# Refining a minibinder against a Knr4/Smi1-like protein

A loop cysteine marks the binding site on this Knr4/Smi1-like domain-containing protein from Streptomycetaceae. Sharing the surface are a proline-asparagine pair, several aromatic rings and a long acidic loop. All structures and binding outcomes here were predicted by computation, not measured in experiments.

Target sequence: MTAIEDLVPRVAAKAKAATTDLPPTAGAEEVARAETVLGFALPPLLASLYREVANGGYGPDYQLLPLVGPGRTALSEYQSERSASAEGETPYWPAGVLPILDWGCGMYAAVDCLSETATVLLFEPNAMTDDGAAAWFVDAGSLAEWLETWLAGTGWYREDADEYEDVAEPTPWEMAASRIAE

Starting binder, 67 residues: MRKDFTLRVEAVEEDGKTIYYAYLEDEDGKRYPLEINEHLQNRIFEGPDDEQIKRYFRRQIRDILNQ

Predicted complex (target, then binder):
Amino acid sequence: MTAIEDLVPRVAAKAKAATTDLPPTAGAEEVARAETVLGFALPPLLASLYREVANGGYGPDYQLLPLVGPGRTALSEYQSERSASAEGETPYWPAGVLPILDWGCGMYAAVDCLSETATVLLFEPNAMTDDGAAAWFVDAGSLAEWLETWLAGTGWYREDADEYEDVAEPTPWEMAASRIAE
Amino acid sequence: MRKDFTLRVEAVEEDGKTIYYAYLEDEDGKRYPLEINEHLQNRIFEGPDDEQIKRYFRRQIRDILNQ
């Protein structure tokens, strides 16, 4: 059995251990409707998380966004950022990049749903000047790797004052400018 | 061995707008300004908790601590 085949059960186990208020899973029809509204399919692993683990509500400290439902969702945040990007003077949010976690202060973890591996990106608006591409970094080459980081407790988002000296430079996302221009 | 720093964010009211600025303050009271993207200023600081604000500034804080 491969590590990927074990990943969803391991994520589910940690999610259940970490919170008493895990939302119910999203239904297959609800996921399909969200994909229709988004205009792209979710990567299979991400869809499995919503259908088999929970409609968000677990993960790093600020928890994954629900895909569907009332209030703030990955779908509504995507629509909001795409609209703001199109209306402003500096485009910054490419199509097919779905925010999945709000780090606060306008920072997101986001999945490139058009990539083969479901690359996880960091949107960091403090880095954005007059070039929207400058705000985009690669957090993990794949969603599977990003989830393994959470399962291991080794993500960059562990913070206290002593760790500031060891903060690594994130890798710029080289496709940002071309994807934003599309 | 290393100086202790406190992260501070302050709000000033100007012409009916809230303007935020931020800095680290060392144990001697010296201040090191932290840059805020003015386009996003109100979006950035009207809801986040202390950990979110630290994450937003994490690279600038690192650069100050490594001088």

At the start, the binder's first helix lay against target E81 and P125, while its arginine-rich second helix ran from target C105 to the acidic loop around Y164. Every mutation was made in the binder, and each variant was compared with the parent sequence, meaning the best design at that point.

## Variant 1: R59K

R59K, in the second helix, lowered predicted affinity and was dropped. The arginine had formed a salt bridge with target E124 and rested on P170, whereas the lysine variant could not be placed reliably. Positive charge alone apparently did not replace arginine's reach and flat guanidinium group.

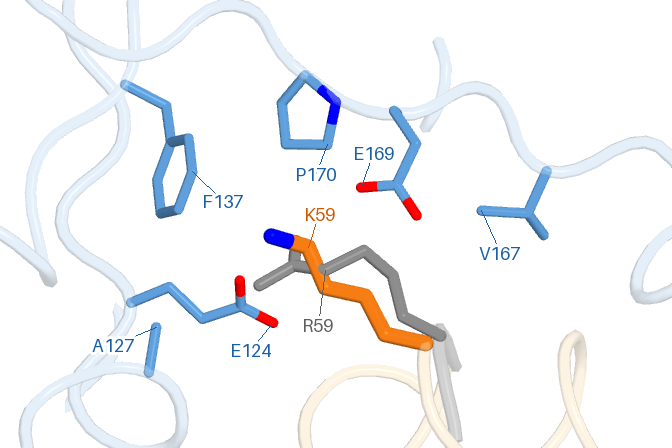
R59K overlaid on the parent pose near target E124 and P170, with the old side chain gray, the new one orange and target residues blue. The close-ups each come from a single predicted structure, whose polar contacts are dashed; the text goes by what most predictions agree on, which may be fewer bonds.

## Variant 2: Y56K

Y56K, also in the second helix, brought a large predicted gain and entered the parent sequence. Tyrosine had lain against target C105 and M107 and hydrogen-bonded to N126. Lysine kept the C105 and M107 contacts, adding a hydrogen bond to the C105 backbone and a salt bridge with E124. Binder N37 and H39 also gained bonds to the target backbone, suggesting that removing the ring let the binder settle better.

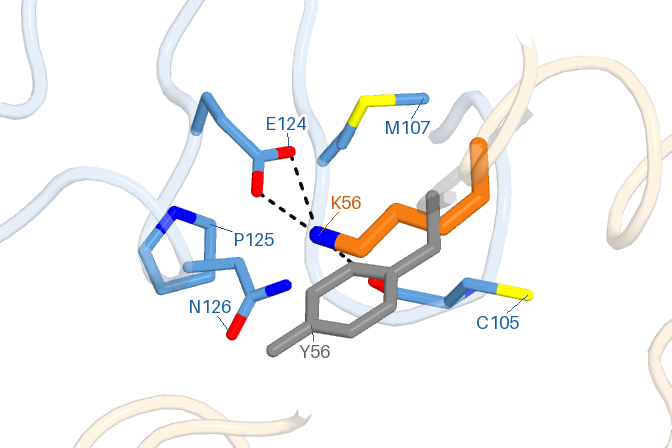
Y56K beside target C105, M107, E124 and N126.

## Variant 3: R43F

With R43F in the first helix, predicted affinity was far lower. Arginine had paired with target E81 while lying against G106, F123 and P125. Phenylalanine offers packing surface but no charge, which may explain why no dependable binding mode emerged.

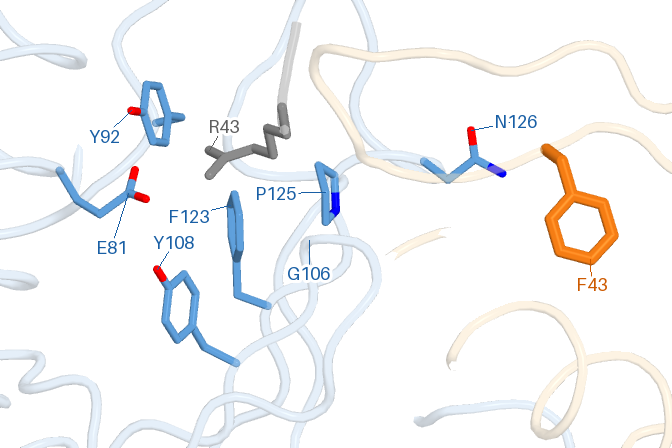
R43F overlaid on the parent pose near target E81, F123 and P125.

## Variant 4: L40R

L40R scored far below the parent sequence. This first-helix leucine had rested against target N126, and the variant's placement was uncertain. A long, charged side chain was perhaps hard to accommodate there.

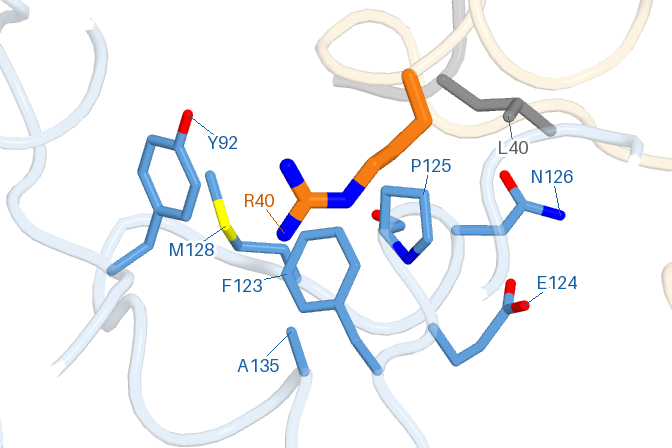
L40R overlaid on the parent pose near target P125 and N126.

## Variant 5: N37G and R43M

Together, N37G and R43M caused a large predicted loss. From its loop, binder N37 had hydrogen-bonded to the backbone of target P125, N126 and M128. Glycine removed that amide, and methionine removed the charge facing target E81. Either could have contributed to the poorly defined complex.

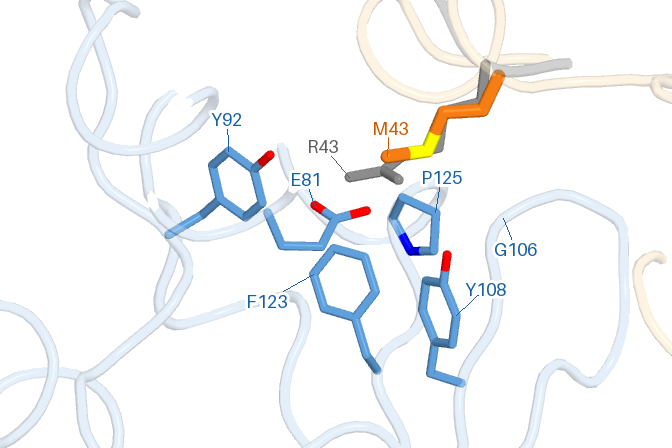
R43M near target E81, Y92 and F123.

## Variant 6: L40I and R43P

The L40I and R43P variant was predicted to bind far worse, with no convincing arrangement on the target. Proline could not replace the salt bridge to target E81, and isoleucine reshaped the side chain facing N126. Both also suit a helix less well, although their effects were not separated.

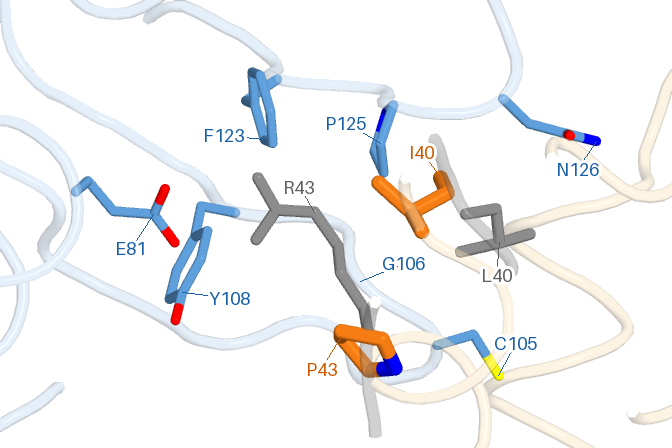
L40I and R43P overlaid on the parent pose near target E81, P125 and N126.

## Variant 7: N37H and R43F

N37H with R43F was far inferior by the score and lacked a reliable pose. Rings replaced the amide that bonded to the target backbone and the arginine that paired with target E81. Since R43F alone had already scored poorly, histidine's effect remained unknown.

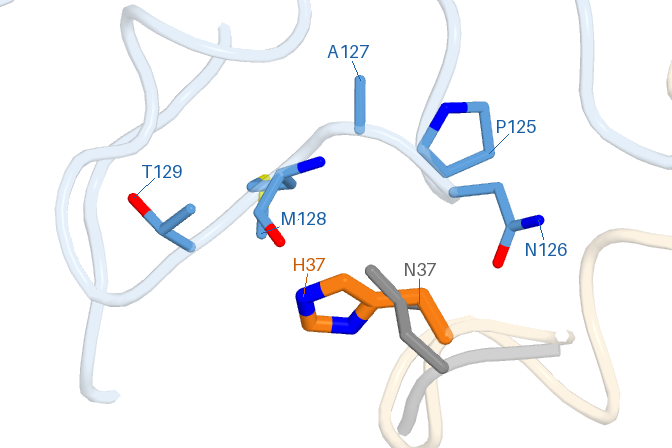
N37H overlaid on the parent pose near target P125, N126 and M128.

## Variant 8: E35R and P48S

The loop mutations E35R and P48S lowered predicted affinity sharply. Position 35 kept its backbone bond to target N126, and serine added a hydrogen bond to the target C105 backbone. However, binder N37 lost its bonds to the backbone of target P125 and N126, a cost that may have outweighed the new contact.

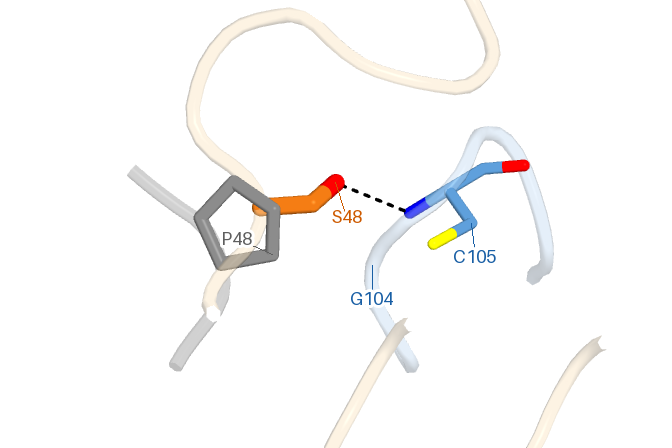
P48S beside target G104 and C105.

## Variant 9: R55H and F57Y

A large predicted loss followed R55H and F57Y in the second helix, leaving the binding mode unresolved. R55 had paired with target D61 and lain against W156 and Y157, while binder F57 only grazed target N126. The shorter, mostly neutral histidine was a plausible cause, but was not tested alone.

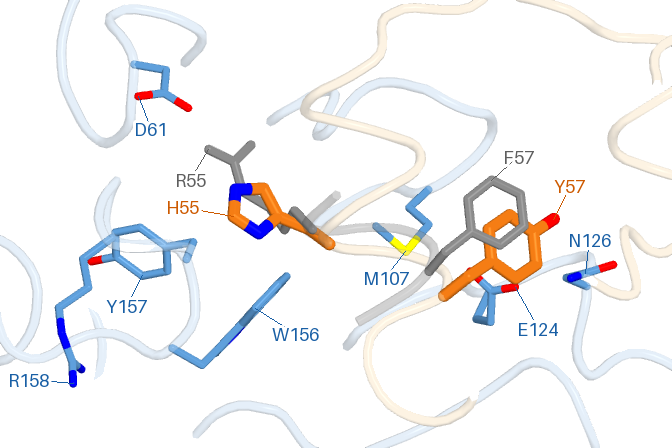
R55H and F57Y overlaid on the parent pose near target D61, N126, W156 and Y157.

## Variant 10: R59P and I61M

R59P with I61M scored far below the parent sequence. Position 59 exchanged packing on target P170 for a marginal touch on E169, and position 61 shifted from target Y164 to E163. Binder R58 also lost its packing against target W156 and Y164, possibly because proline distorted the second helix.

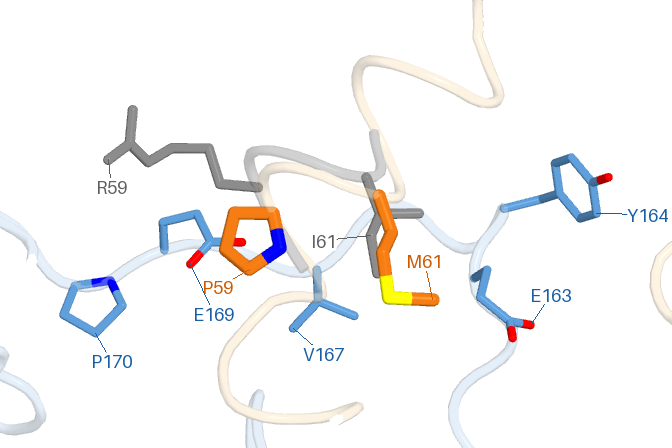
R59P and I61M near target E163, Y164, E169 and P170.

## Variant 11: N37M

Predicted affinity was far lower with N37M, and no trustworthy pose was found. Methionine cannot reproduce asparagine's hydrogen bonds to the backbone of target P125, N126 and M128. This single mutation suggested that the amide mattered in its own right.

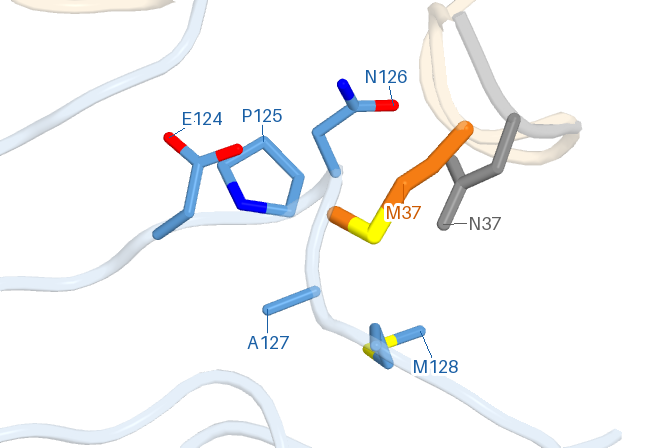
N37M overlaid on the parent pose near target P125, N126 and M128.

## Variant 12: E35A and N66R

E35A and N66R gave a predicted gain, and both joined Y56K in the parent sequence. Alanine preserved the backbone bond to target N126. Near the end of the second helix, arginine brushed target E165, where asparagine had made no lasting contact. These contacts explained little, though a more positive binder may have suited the acidic surface.

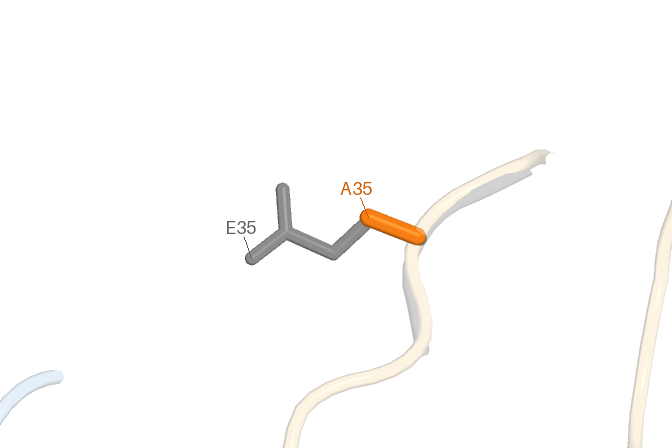
E35A, with no target residue close enough to be drawn.

## Variant 13: R58V and L65Y

Combining R58V and L65Y made predicted binding far worse and the pose doubtful. Both second-helix residues had touched target Y164, with R58 also reaching W156 and V167. Valine's short reach, tyrosine's bulk or both may have spoiled that fit.

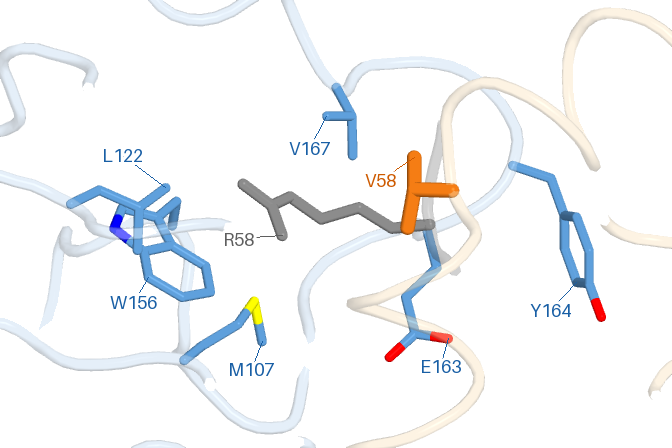
R58V near target W156, Y164 and V167.

## Variant 14: R59K

R59K, now made in the updated parent sequence, produced a predicted loss. Lysine lay against target E169 instead of V167 and P170, while binder R58 and I61 slipped off target Y164. Again, arginine's shape seemed to matter beyond its charge.

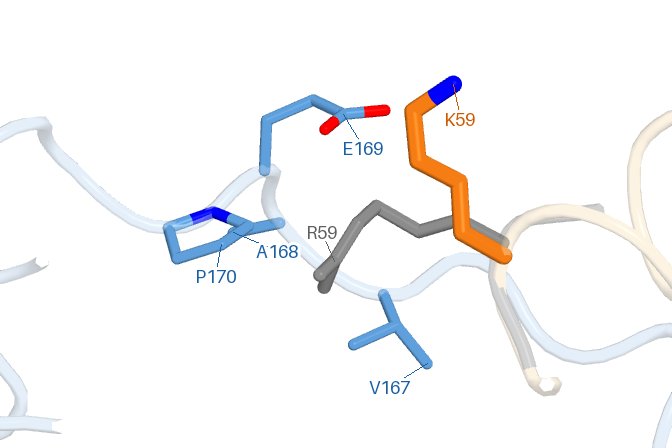
R59K beside target V167, E169 and P170.

## Variant 15: F5Y

F5Y, in a loop near the binder's N terminus, was inferior by the score. Phenylalanine had rested on target Y164, but tyrosine held no stable contact. Binder R58, I61 and R62 also left Y164 as R2 and K3 engaged it, apparently an unfavorable exchange.

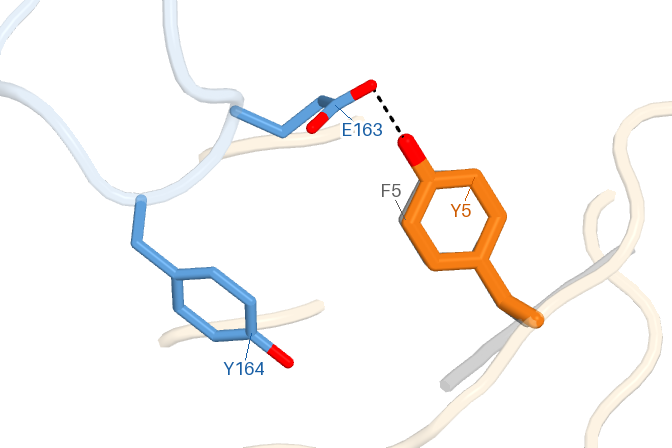
F5Y near target E163 and Y164.

## Variant 16: I36V

I36V caused a steep predicted loss and left the binder without a clear placement. This loop isoleucine had only skimmed target N126, so its contacts did not explain the result. It may have helped position neighboring binder N37.

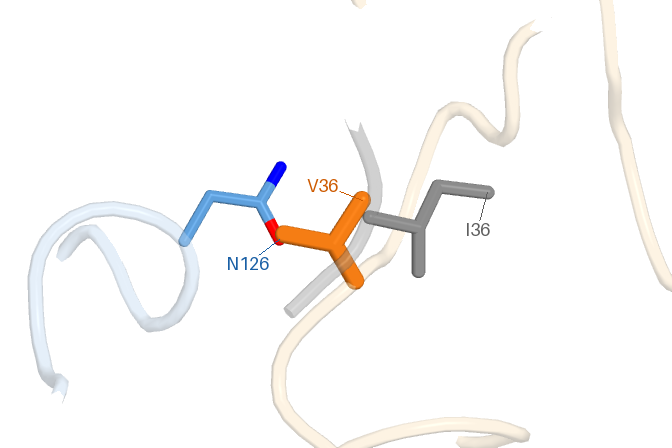
I36V overlaid on the target near N126.

## Variant 17: H39Y and R62Q

H39Y with R62Q scored far lower than the parent sequence. In the first helix, tyrosine retained contacts with target M128 and T129 and added a hydrogen bond to T90. In the second, glutamine bonded to the target E165 backbone but gave up arginine's contacts with Y164, V167 and E169. Losing the E169 salt bridge may have contributed.

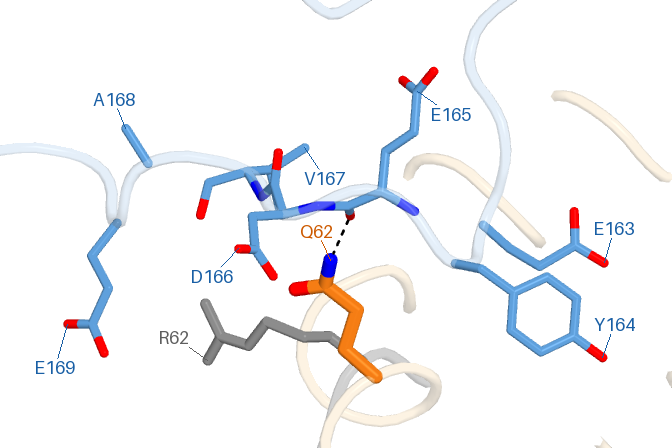
R62Q near target Y164, E165, V167 and E169.

## Variant 18: I53L and K56A

Predicted affinity was higher with I53L and K56A, and both second-helix mutations were kept. Position 53 still only grazed target C105. Alanine stayed against C105 but surrendered lysine's salt bridge with target E124, which binder R58 took up. Binder L40 also reached C105. Lysine was thus dispensable in this setting, though neither mutation could be credited alone.

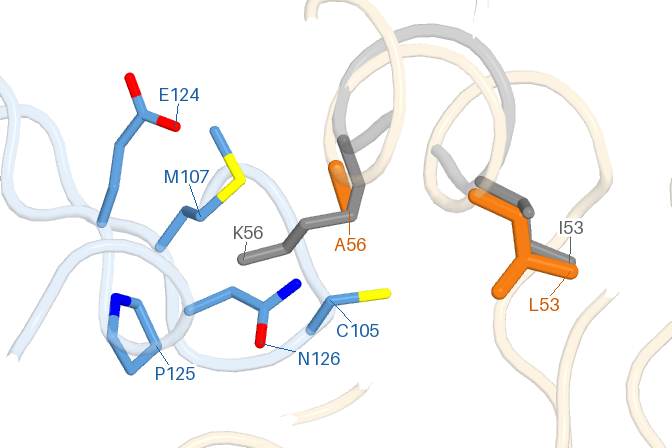
K56A and I53L near target C105, M107 and E124.

## What the predictions favor

The best design was variant 18, carrying E35A, I53L, Y56A and N66R relative to the start. It was predicted to bind far better than the starting binder, with a confidently modelled interface.

Final sequence: MRKDFTLRVEAVEEDGKTIYYAYLEDEDGKRYPLAINEHLQNRIFEGPDDEQLKRAFRRQIRDILRQ

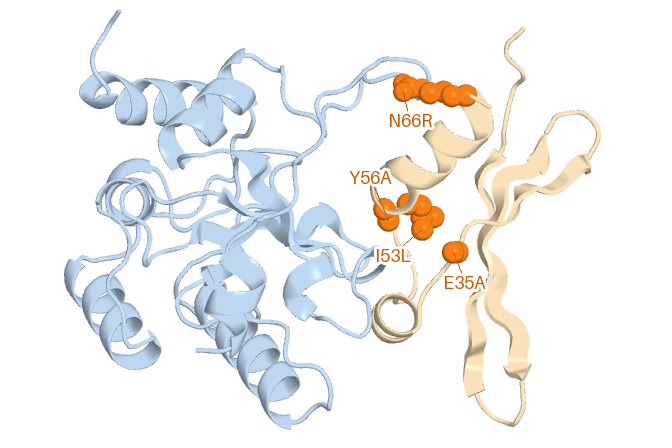
The final complex, with the target pale blue, the binder pale orange and side chains that differ from the start as orange spheres.

Around target P125 to M128, the predictions favor asparagine at binder position 37 to bond with the backbone, supported by isoleucine at 36 and leucine at 40. Arginine suits position 43, where it can pair with target E81 and lie against F123. At 56, facing target C105, they favor a slim or small side chain over tyrosine.

Along the second helix, the favored pattern is arginine at 55, 58, 59, 62 and 66, meeting target D61, E124, D166 and E169 as well as aromatic rings such as W156. Of these positions, only 59 was tested alone, and there arginine outscored lysine. The predictions argue against replacing binder N37, neutralizing the interface arginines, putting arginine at 40 or introducing proline into either helix. They also counsel care with conservative mutations such as I36V and F5Y.